Tuning a minibinder against a phosphoserine phosphatase-like hydrolase

Our target is a family IB HAD phosphoserine phosphatase-like hydrolase from the Terrabacteria group.

Target sequence: MNVYDWDDTIYRGDSTVGFVKYLWLHRPKTLINLPRTIWFGLLYVLHIVPKLTFKSNLYRMFRYVDDMEKVVEDYTSSYLDHVKNWYKEAQKEDDVVISASPEFLIQAFCKKVGIKTCMASVVDMHTGEYSGLNCHGEEKVRRYREVFNDTKIENFYSDSYSDTPLARIAENAYLVKGDNLLPWDKK

Starting minibinder: MLLRLRLFLKVFFRQLRKRGRSGNPYVLFIDALEIFLKVAEFVGAREVDEEDLETVDDEDVDDAEF

Backbone model:
């Protein structure tokens, strides 16, 4: 079984930043949340609040979208061509995605790509509220084991060494740079 | 705090200058907001020292995961 990050691994770019930008462009009412976003962004920069606090306050913008199911459908359909060709050629039936991005967004992409199992940060698509922790670093390992227990990861793929905790439990791990697979050389 | 803000501002305006100039002011504004998100994530996620003011490049920002 192979395990993948999403953003900059399977998906070219950052699908969450892209989604936020899409909302600002196509649902300008979401800009009502902008002063909150700027304030908590600066507090995060200054190490006054953690990342979860910044992201949850950013995602409060979702409260200004009254057709979120349609927006998610339109966004994911419009950006499906961001899925990298190397992944399409390597895809297997039992592939697993684990991402820090909002799970509702990643699940919508995965459904279109044919990836049956994805785990990510559980964020309410209507309120922006987190249920649990940011699915990052060691939390990815916890989430993986919660579903798969001690099932072996054959190959792990990610663009970021922040995923080293998950890479450690894989038989093989690869660092993704663009369309290139490099050895994972971080312990 | 002051060092982190200095890095944020330096990187933010460097990223903003790299973007092409659109004729549409709204698109320019949204591009600036996108840069804000990416740079805030980059600076907020790391330990920052004075060397970073001289050594951090745009590829480092692009590698940061939101």
């Amino acid at each position: 079984m192979n395990v993948y990050d999403w953003d900059d691994t399977i998906y070219r770019g950052d699908s969450t930043v892209g989604f936020v930008k899409y909302l600002w462009l196509h649902r300008p009412k979401t800009l009502i949340n902008l002063p909150r976003t700027i304030w908590f962004g600066l507090l995060y920069v200054l190490h006054i609040v953690p990342k979860l606090t910044f992201k949850s306050n950013l995602y409060r913008m979702f409260r200004y979208v009254d057709d979120m199911e349609k927006v998610v459908e339109d966004y994911t359909s419009s950006y499906l061509d961001h899925v990298k060709n190397w992944y399409k050629e390597a895809q297997k039936e039992d592939d697993v995605v684990i991402s820090a991005s909002p799970e509702f967004l990643i699940q919508a992409f995965c459904k279109k790509v044919g990836i049956k199992t994805c785990m990510a940060s559980v964020v309410d698509m209507h309120t922006g509220e987190y249920s649990g922790l940011n699915c990052h670093g060691e939390e990815k390992v916890r989430r993986y084991r919660e579903v798969f227990n001690d099932t072996k990861i054959e190959n792990f793929y990610s663009d970021s060494y922040s995923d080293t905790p998950l890479a450690r439990i894989a038989e093989n791990a690869y660092l993704v740079k663009g369309d290139n697979l490099l050895p994972w050389d971080k312990k | 705090m002051l060092l982190r803000l200095r890095l944020f501002l330096k990187v933010f305006f460097r990223q903003l200058r790299k973007r092409g100039r659109s004729g549409n002011p709204y698109v320019l504004f949204i591009d600036a907001l996108e840069i804000f998100l990416k740079v805030a994530e980059f600076v907020g996620a790391r330990e920052v020292d004075e060397e970073d003011l001289e050594t951090v490049d745009d590829e480092d920002v692009d590698d940061a995961e939101f």

The structures and binding effects that follow, however believable, are computed predictions, not measurements.

We begin by swapping the binder's valine 43 to tyrosine, arginine 46 to glutamine and phenylalanine 66 to methionine, and predicted affinity is compromised. At the binder's tip, Phe66 lies against the target's Thr16, Val17, Lys55 and Leu58, while methionine packs only against Val17. Tyr43 keeps valine's contact, and Gln46 gains a backbone hydrogen bond to the target's His47. Losing the ring's broad surface may be the cost.

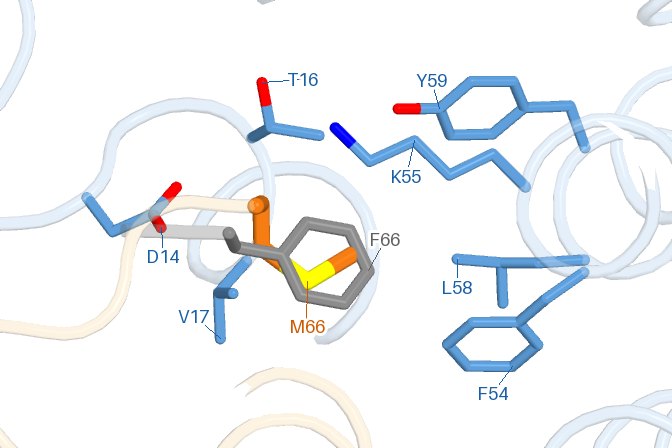
Phenylalanine 66 to methionine near the target's Thr16, Val17, Lys55 and Leu58, with the old side chain gray, the new orange and target residues blue. Throughout, dashed lines are the polar contacts of just the one model drawn; the text counts only contacts that most of the models share.

Following isoleucine 30 to valine, glutamate 41 to alanine and glutamate 65 to proline, the binder is expected to bind more tightly than the starting design. Glu65 sits close to the target's Asp5, Asp159 and Asp163. Proline removes that like-charge pairing and makes a backbone hydrogen bond to the target's Lys51, plausibly outweighing Glu41's lost salt bridge to that lysine. Val30 keeps isoleucine's contacts. We carry all three swaps forward as the running best.

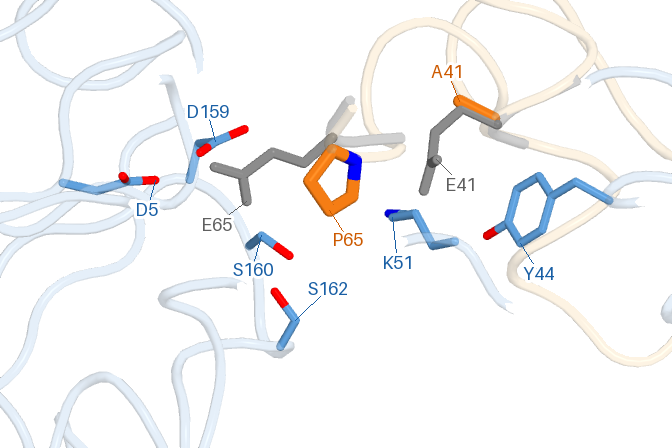
Glutamate 65 to proline and glutamate 41 to alanine, with the target's Asp5, Lys51 and Asp159.

The effect of leucine 33 to alanine, phenylalanine 36 to isoleucine and alanine 41 to leucine is that predicted binding gets weaker. All three lie on the binder's second helix. Ala33 no longer reaches the target's Leu34, and Ile36 loses the ring's hold on the target's Ile38, Gly41 and Leu42. Leu41 picks up the target's Phe54, but the smaller side chains probably leave too much greasy surface uncovered.

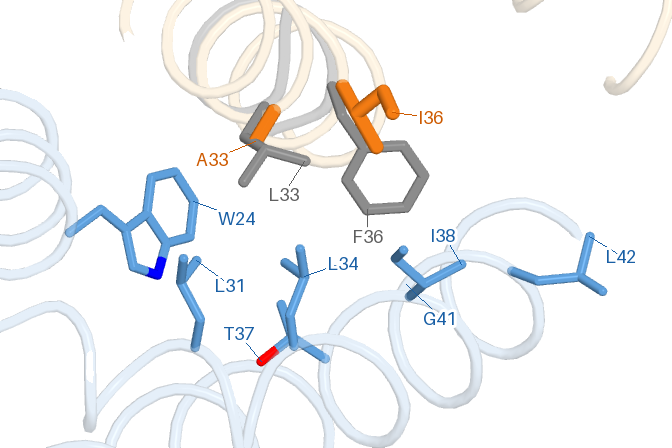
Leucine 33 to alanine and phenylalanine 36 to isoleucine, with the target's Trp24, Leu34, Ile38 and Leu42.

We build valine 27 to phenylalanine, phenylalanine 29 to tyrosine and leucine 37 to lysine into the running best, and this variant is predicted to be by far the weaker binder. It cannot be placed reliably on the target, so we reason from the old contacts. Leu37 nestles among the target's Val20, Trp24, Phe54 and Leu58. Burying a charge there should be expensive, which makes lysine the leading suspect.

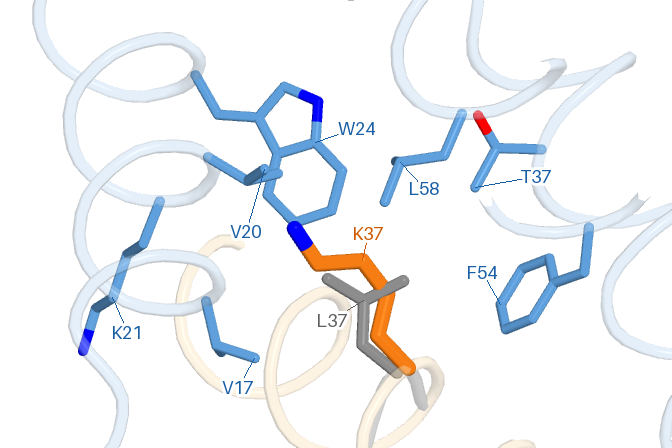
Leucine 37 to lysine, overlaid on the earlier design's pose, amid the target's Val20, Trp24, Phe54 and Leu58.

Here is the prediction for leucine 2 to proline, tyrosine 26 to phenylalanine and aspartate 57 to threonine: binding is up. Pro2 settles against the target's Leu46, a contact the binder's Met1 gives up. Phe26 stays on the target's Leu25 and Leu31 but loses its packing and backbone hydrogen bond with Trp24. Position 57 makes no lasting contact either way. These changes do not clearly explain the gain, but all three swaps join the running best.

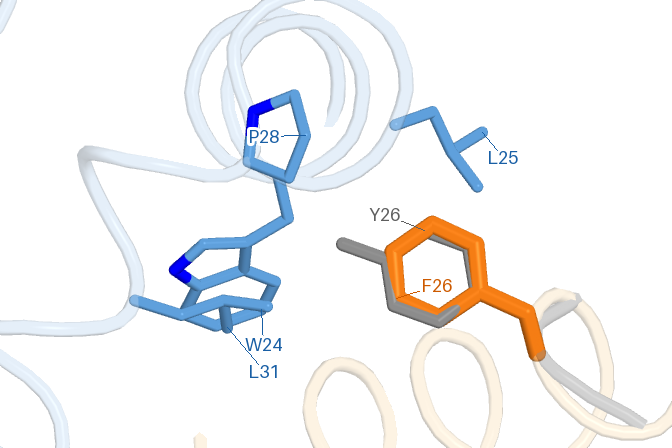
Tyrosine 26 to phenylalanine beside the target's Trp24, Leu25 and Leu31.

With leucine 33 to valine, alanine 40 to isoleucine and alanine 41 to glycine in place, the binder is predicted to fall far short of the running best. Val33 keeps leucine's partners. Ile40 adds the target's Gly41 and Val45 to alanine's contact with Phe54, but the binder's Phe36 comes off the target's Gly41 and Leu42. The extra bulk may wedge the helices apart, and glycine may also loosen the binder's helix.

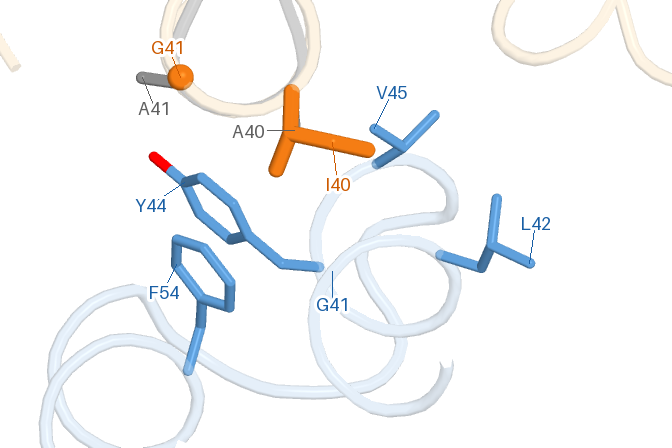
Alanine 40 to isoleucine and alanine 41 to glycine, with the target's Gly41, Leu42, Val45 and Phe54.

Introduced together, alanine 40 to leucine, arginine 46 to tyrosine and phenylalanine 66 to tryptophan sharply compromise predicted affinity. The binder's Phe36 loses the same two contacts, strengthening the suspicion that position 40 has little room. Trp66 meets the target's Phe54 but leaves Thr16, Val17 and Leu58, so a bigger ring does not simply cover more. Tyr46, like arginine, only grazes the target's His47.

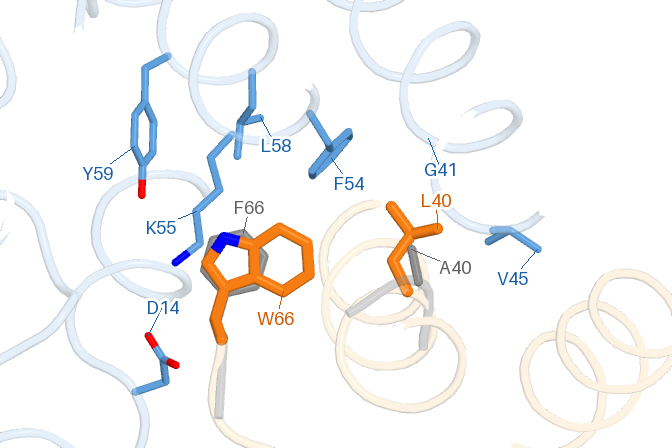
Phenylalanine 66 to tryptophan and alanine 40 to leucine, with the target's Val45, Phe54, Lys55 and Leu58.

After aspartate 31 to glutamine, arginine 46 to phenylalanine and glutamate 59 to serine, the binder is expected to hold less tightly. Two salt bridges disappear, from Asp31 to the target's Lys21 and from Glu59 to the target's Lys177, while position 46 remains marginal. Neutral side chains cannot balance those lysines' charges, a likely cause, though we cannot apportion it.

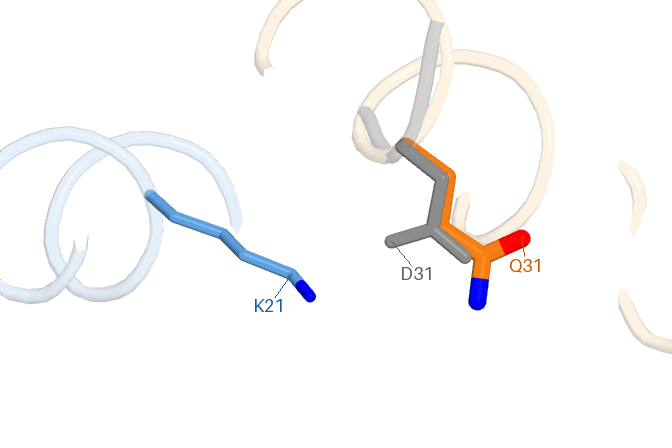
Aspartate 31 to glutamine beside the target's Lys21.

With phenylalanine 26 to tyrosine, valine 27 to glutamine and aspartate 63 to asparagine, the predicted effect on binding is about nil. Tyr26 regains its hydrogen bond to the backbone of the target's Trp24, and Gln27 stays at the fringe. Asn63 gives up a salt bridge to the target's Lys177, so that bridge may be dispensable, or its loss offset. The running best stands.

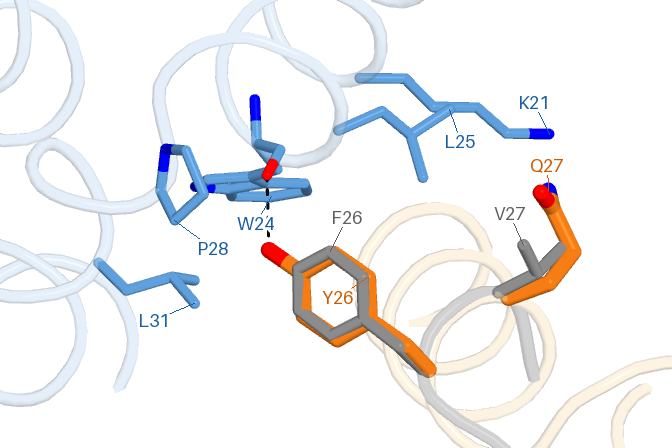
Phenylalanine 26 to tyrosine and valine 27 to glutamine, near the target's Lys21, Trp24 and Leu25.

Next, the running best receives valine 27 to leucine, leucine 37 to lysine and phenylalanine 66 to tyrosine, and the result is predicted to be a much weaker binder. No dependable bound structure emerges. Lys37 has now fared badly with two sets of companions, which points to charge in the hydrophobic pocket and leaves us unable to judge Tyr66.

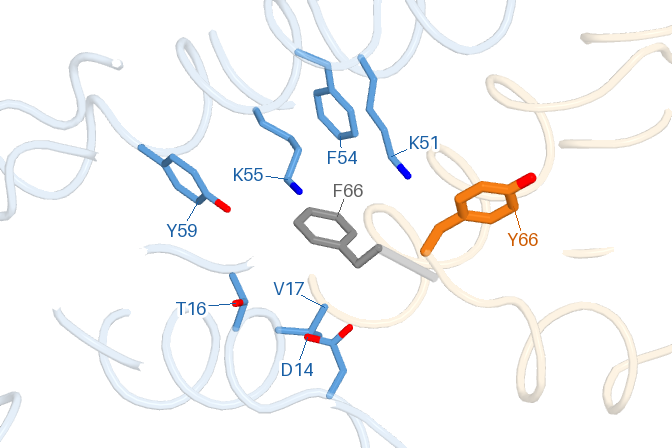
Phenylalanine 66 to tyrosine, overlaid on the earlier design's pose, near the target's Thr16, Val17 and Lys55.

The computed call for arginine 46 to lysine, glutamate 59 to methionine and phenylalanine 66 to isoleucine is that binding is down. Ile66 keeps the target's Thr16 and Val17 and gains a backbone hydrogen bond to Asp14, but lets go of Lys51, Lys55 and Leu58. Met59 cannot bridge to the target's Lys177, and the binder's Leu37 and Ala40 slip off the target's Phe54. Any of these losses could contribute.

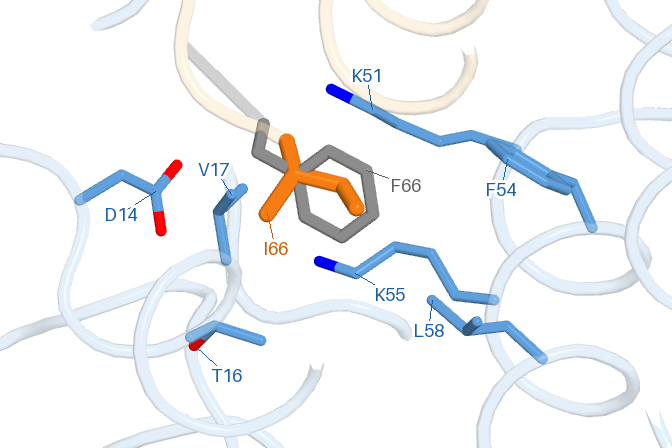
Phenylalanine 66 to isoleucine, with the target's Asp14, Thr16, Val17, Lys55 and Leu58.

Carrying phenylalanine 29 to valine, leucine 37 to glutamate and alanine 41 to glutamate, the binder is expected to underperform the running best badly. Val29 loses the target's Leu31 and Leu34, and Glu37 retains only Leu58 of the pocket's four residues. A new salt bridge from Glu41 to the target's Lys55 does not rescue it. The pocket appears to dislike either charge.

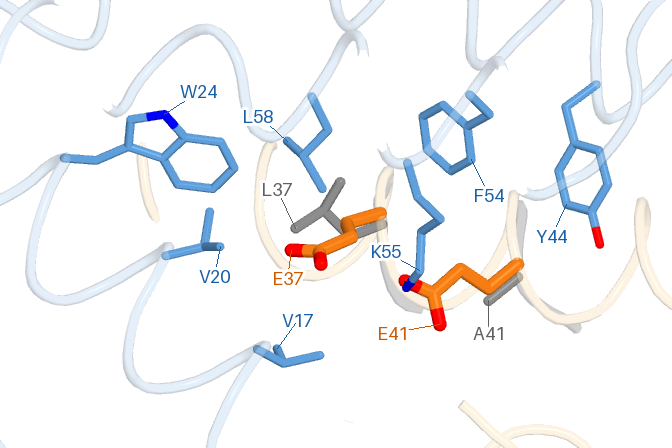
Leucine 37 to glutamate and alanine 41 to glutamate, with the target's Trp24, Phe54, Lys55 and Leu58.

When we introduce leucine 28 to aspartate, glutamate 54 to aspartate and aspartate 63 to threonine, predicted affinity is roughly conserved. Positions 28 and 54 have no stable target contact before or after. Thr63 drops the bridge to the target's Lys177, again suggesting it adds little. We keep the running best.

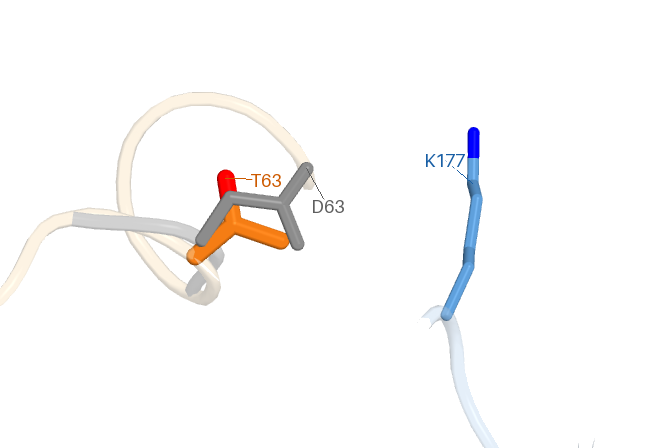
Aspartate 63 to threonine beside the target's Lys177.

Following glycine 44 to phenylalanine, proline 65 to lysine and phenylalanine 66 to glutamine, the binder is predicted to bind far less tightly. Its position on the target becomes uncertain. In the running best, Gly44 makes backbone hydrogen bonds to the target's Tyr44 and His47, a close approach that a ring could obstruct. The tail also loses its rigid proline and its aromatic ring, so there are several possible causes.

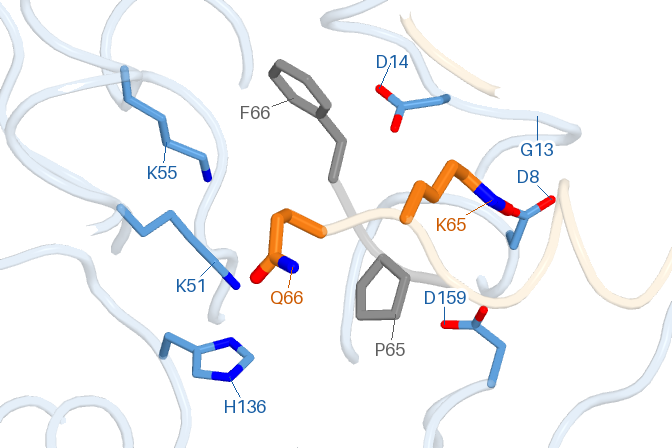
Phenylalanine 66 to glutamine and proline 65 to lysine, near the target's Asp14, Lys51, Lys55 and Asp159.

Phenylalanine 26 to tyrosine, valine 30 to isoleucine and aspartate 62 to lysine are expected to leave binding neither stronger nor weaker. Tyr26 restores its hydrogen bond, Ile30 touches the target's Lys21, Trp24 and Leu25 just as valine does, and Lys62 loses only a glancing contact with the target's Asp8. Reverting positions 26 and 30 at no evident cost hints that the earlier gains came from their companion swaps. The running best stays.

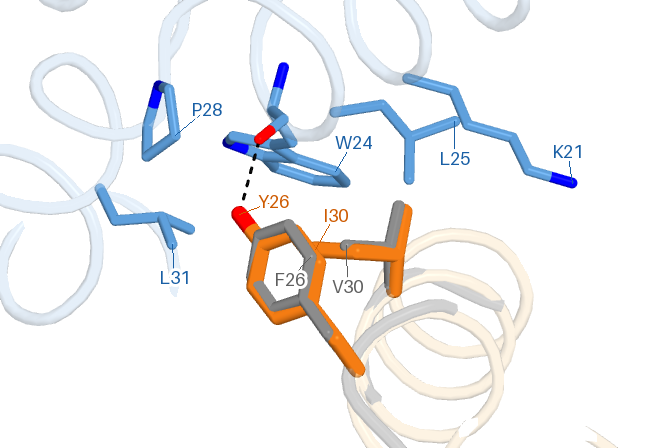
Phenylalanine 26 to tyrosine and valine 30 to isoleucine, with the target's Lys21, Trp24, Leu25 and Leu31.

The overall best therefore combines the second and fifth variants, carrying Pro2, Phe26, Val30, Ala41, Thr57 and Pro65. It has a confidently modelled interface and is predicted to bind better than the start.

Final minibinder: MPLRLRLFLKVFFRQLRKRGRSGNPFVLFVDALEIFLKVAAFVGAREVDEEDLETVTDEDVDDAPF

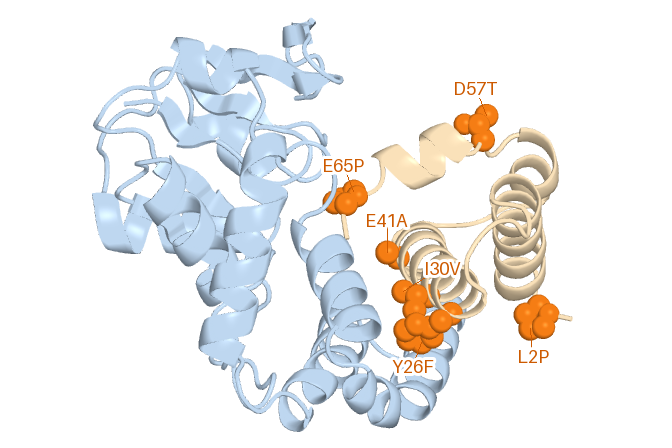
The whole final complex, target pale blue and binder pale orange, with side chains that differ from the start as orange spheres.

So what does this target want? Remembering that every swap is tested in company, the predictions favor a hydrophobic face on the binder's second helix: leucine at 37, phenylalanines at 29 and 36, and leucine at 33. They favor small residues where the chains come close, alanine at 40 and glycine at 44, and accept either phenylalanine or tyrosine at 26 and valine or isoleucine at 30.

Around that core, they favor acids at the binder's 31 and 59, facing the target's Lys21 and Lys177, and a tail ending in Pro65 and Phe66, while Asp63 looks replaceable. They argue against charge at 37, bulk at 40, shrinking the hydrophobic anchors, and an acid at 65 beside the target's aspartates.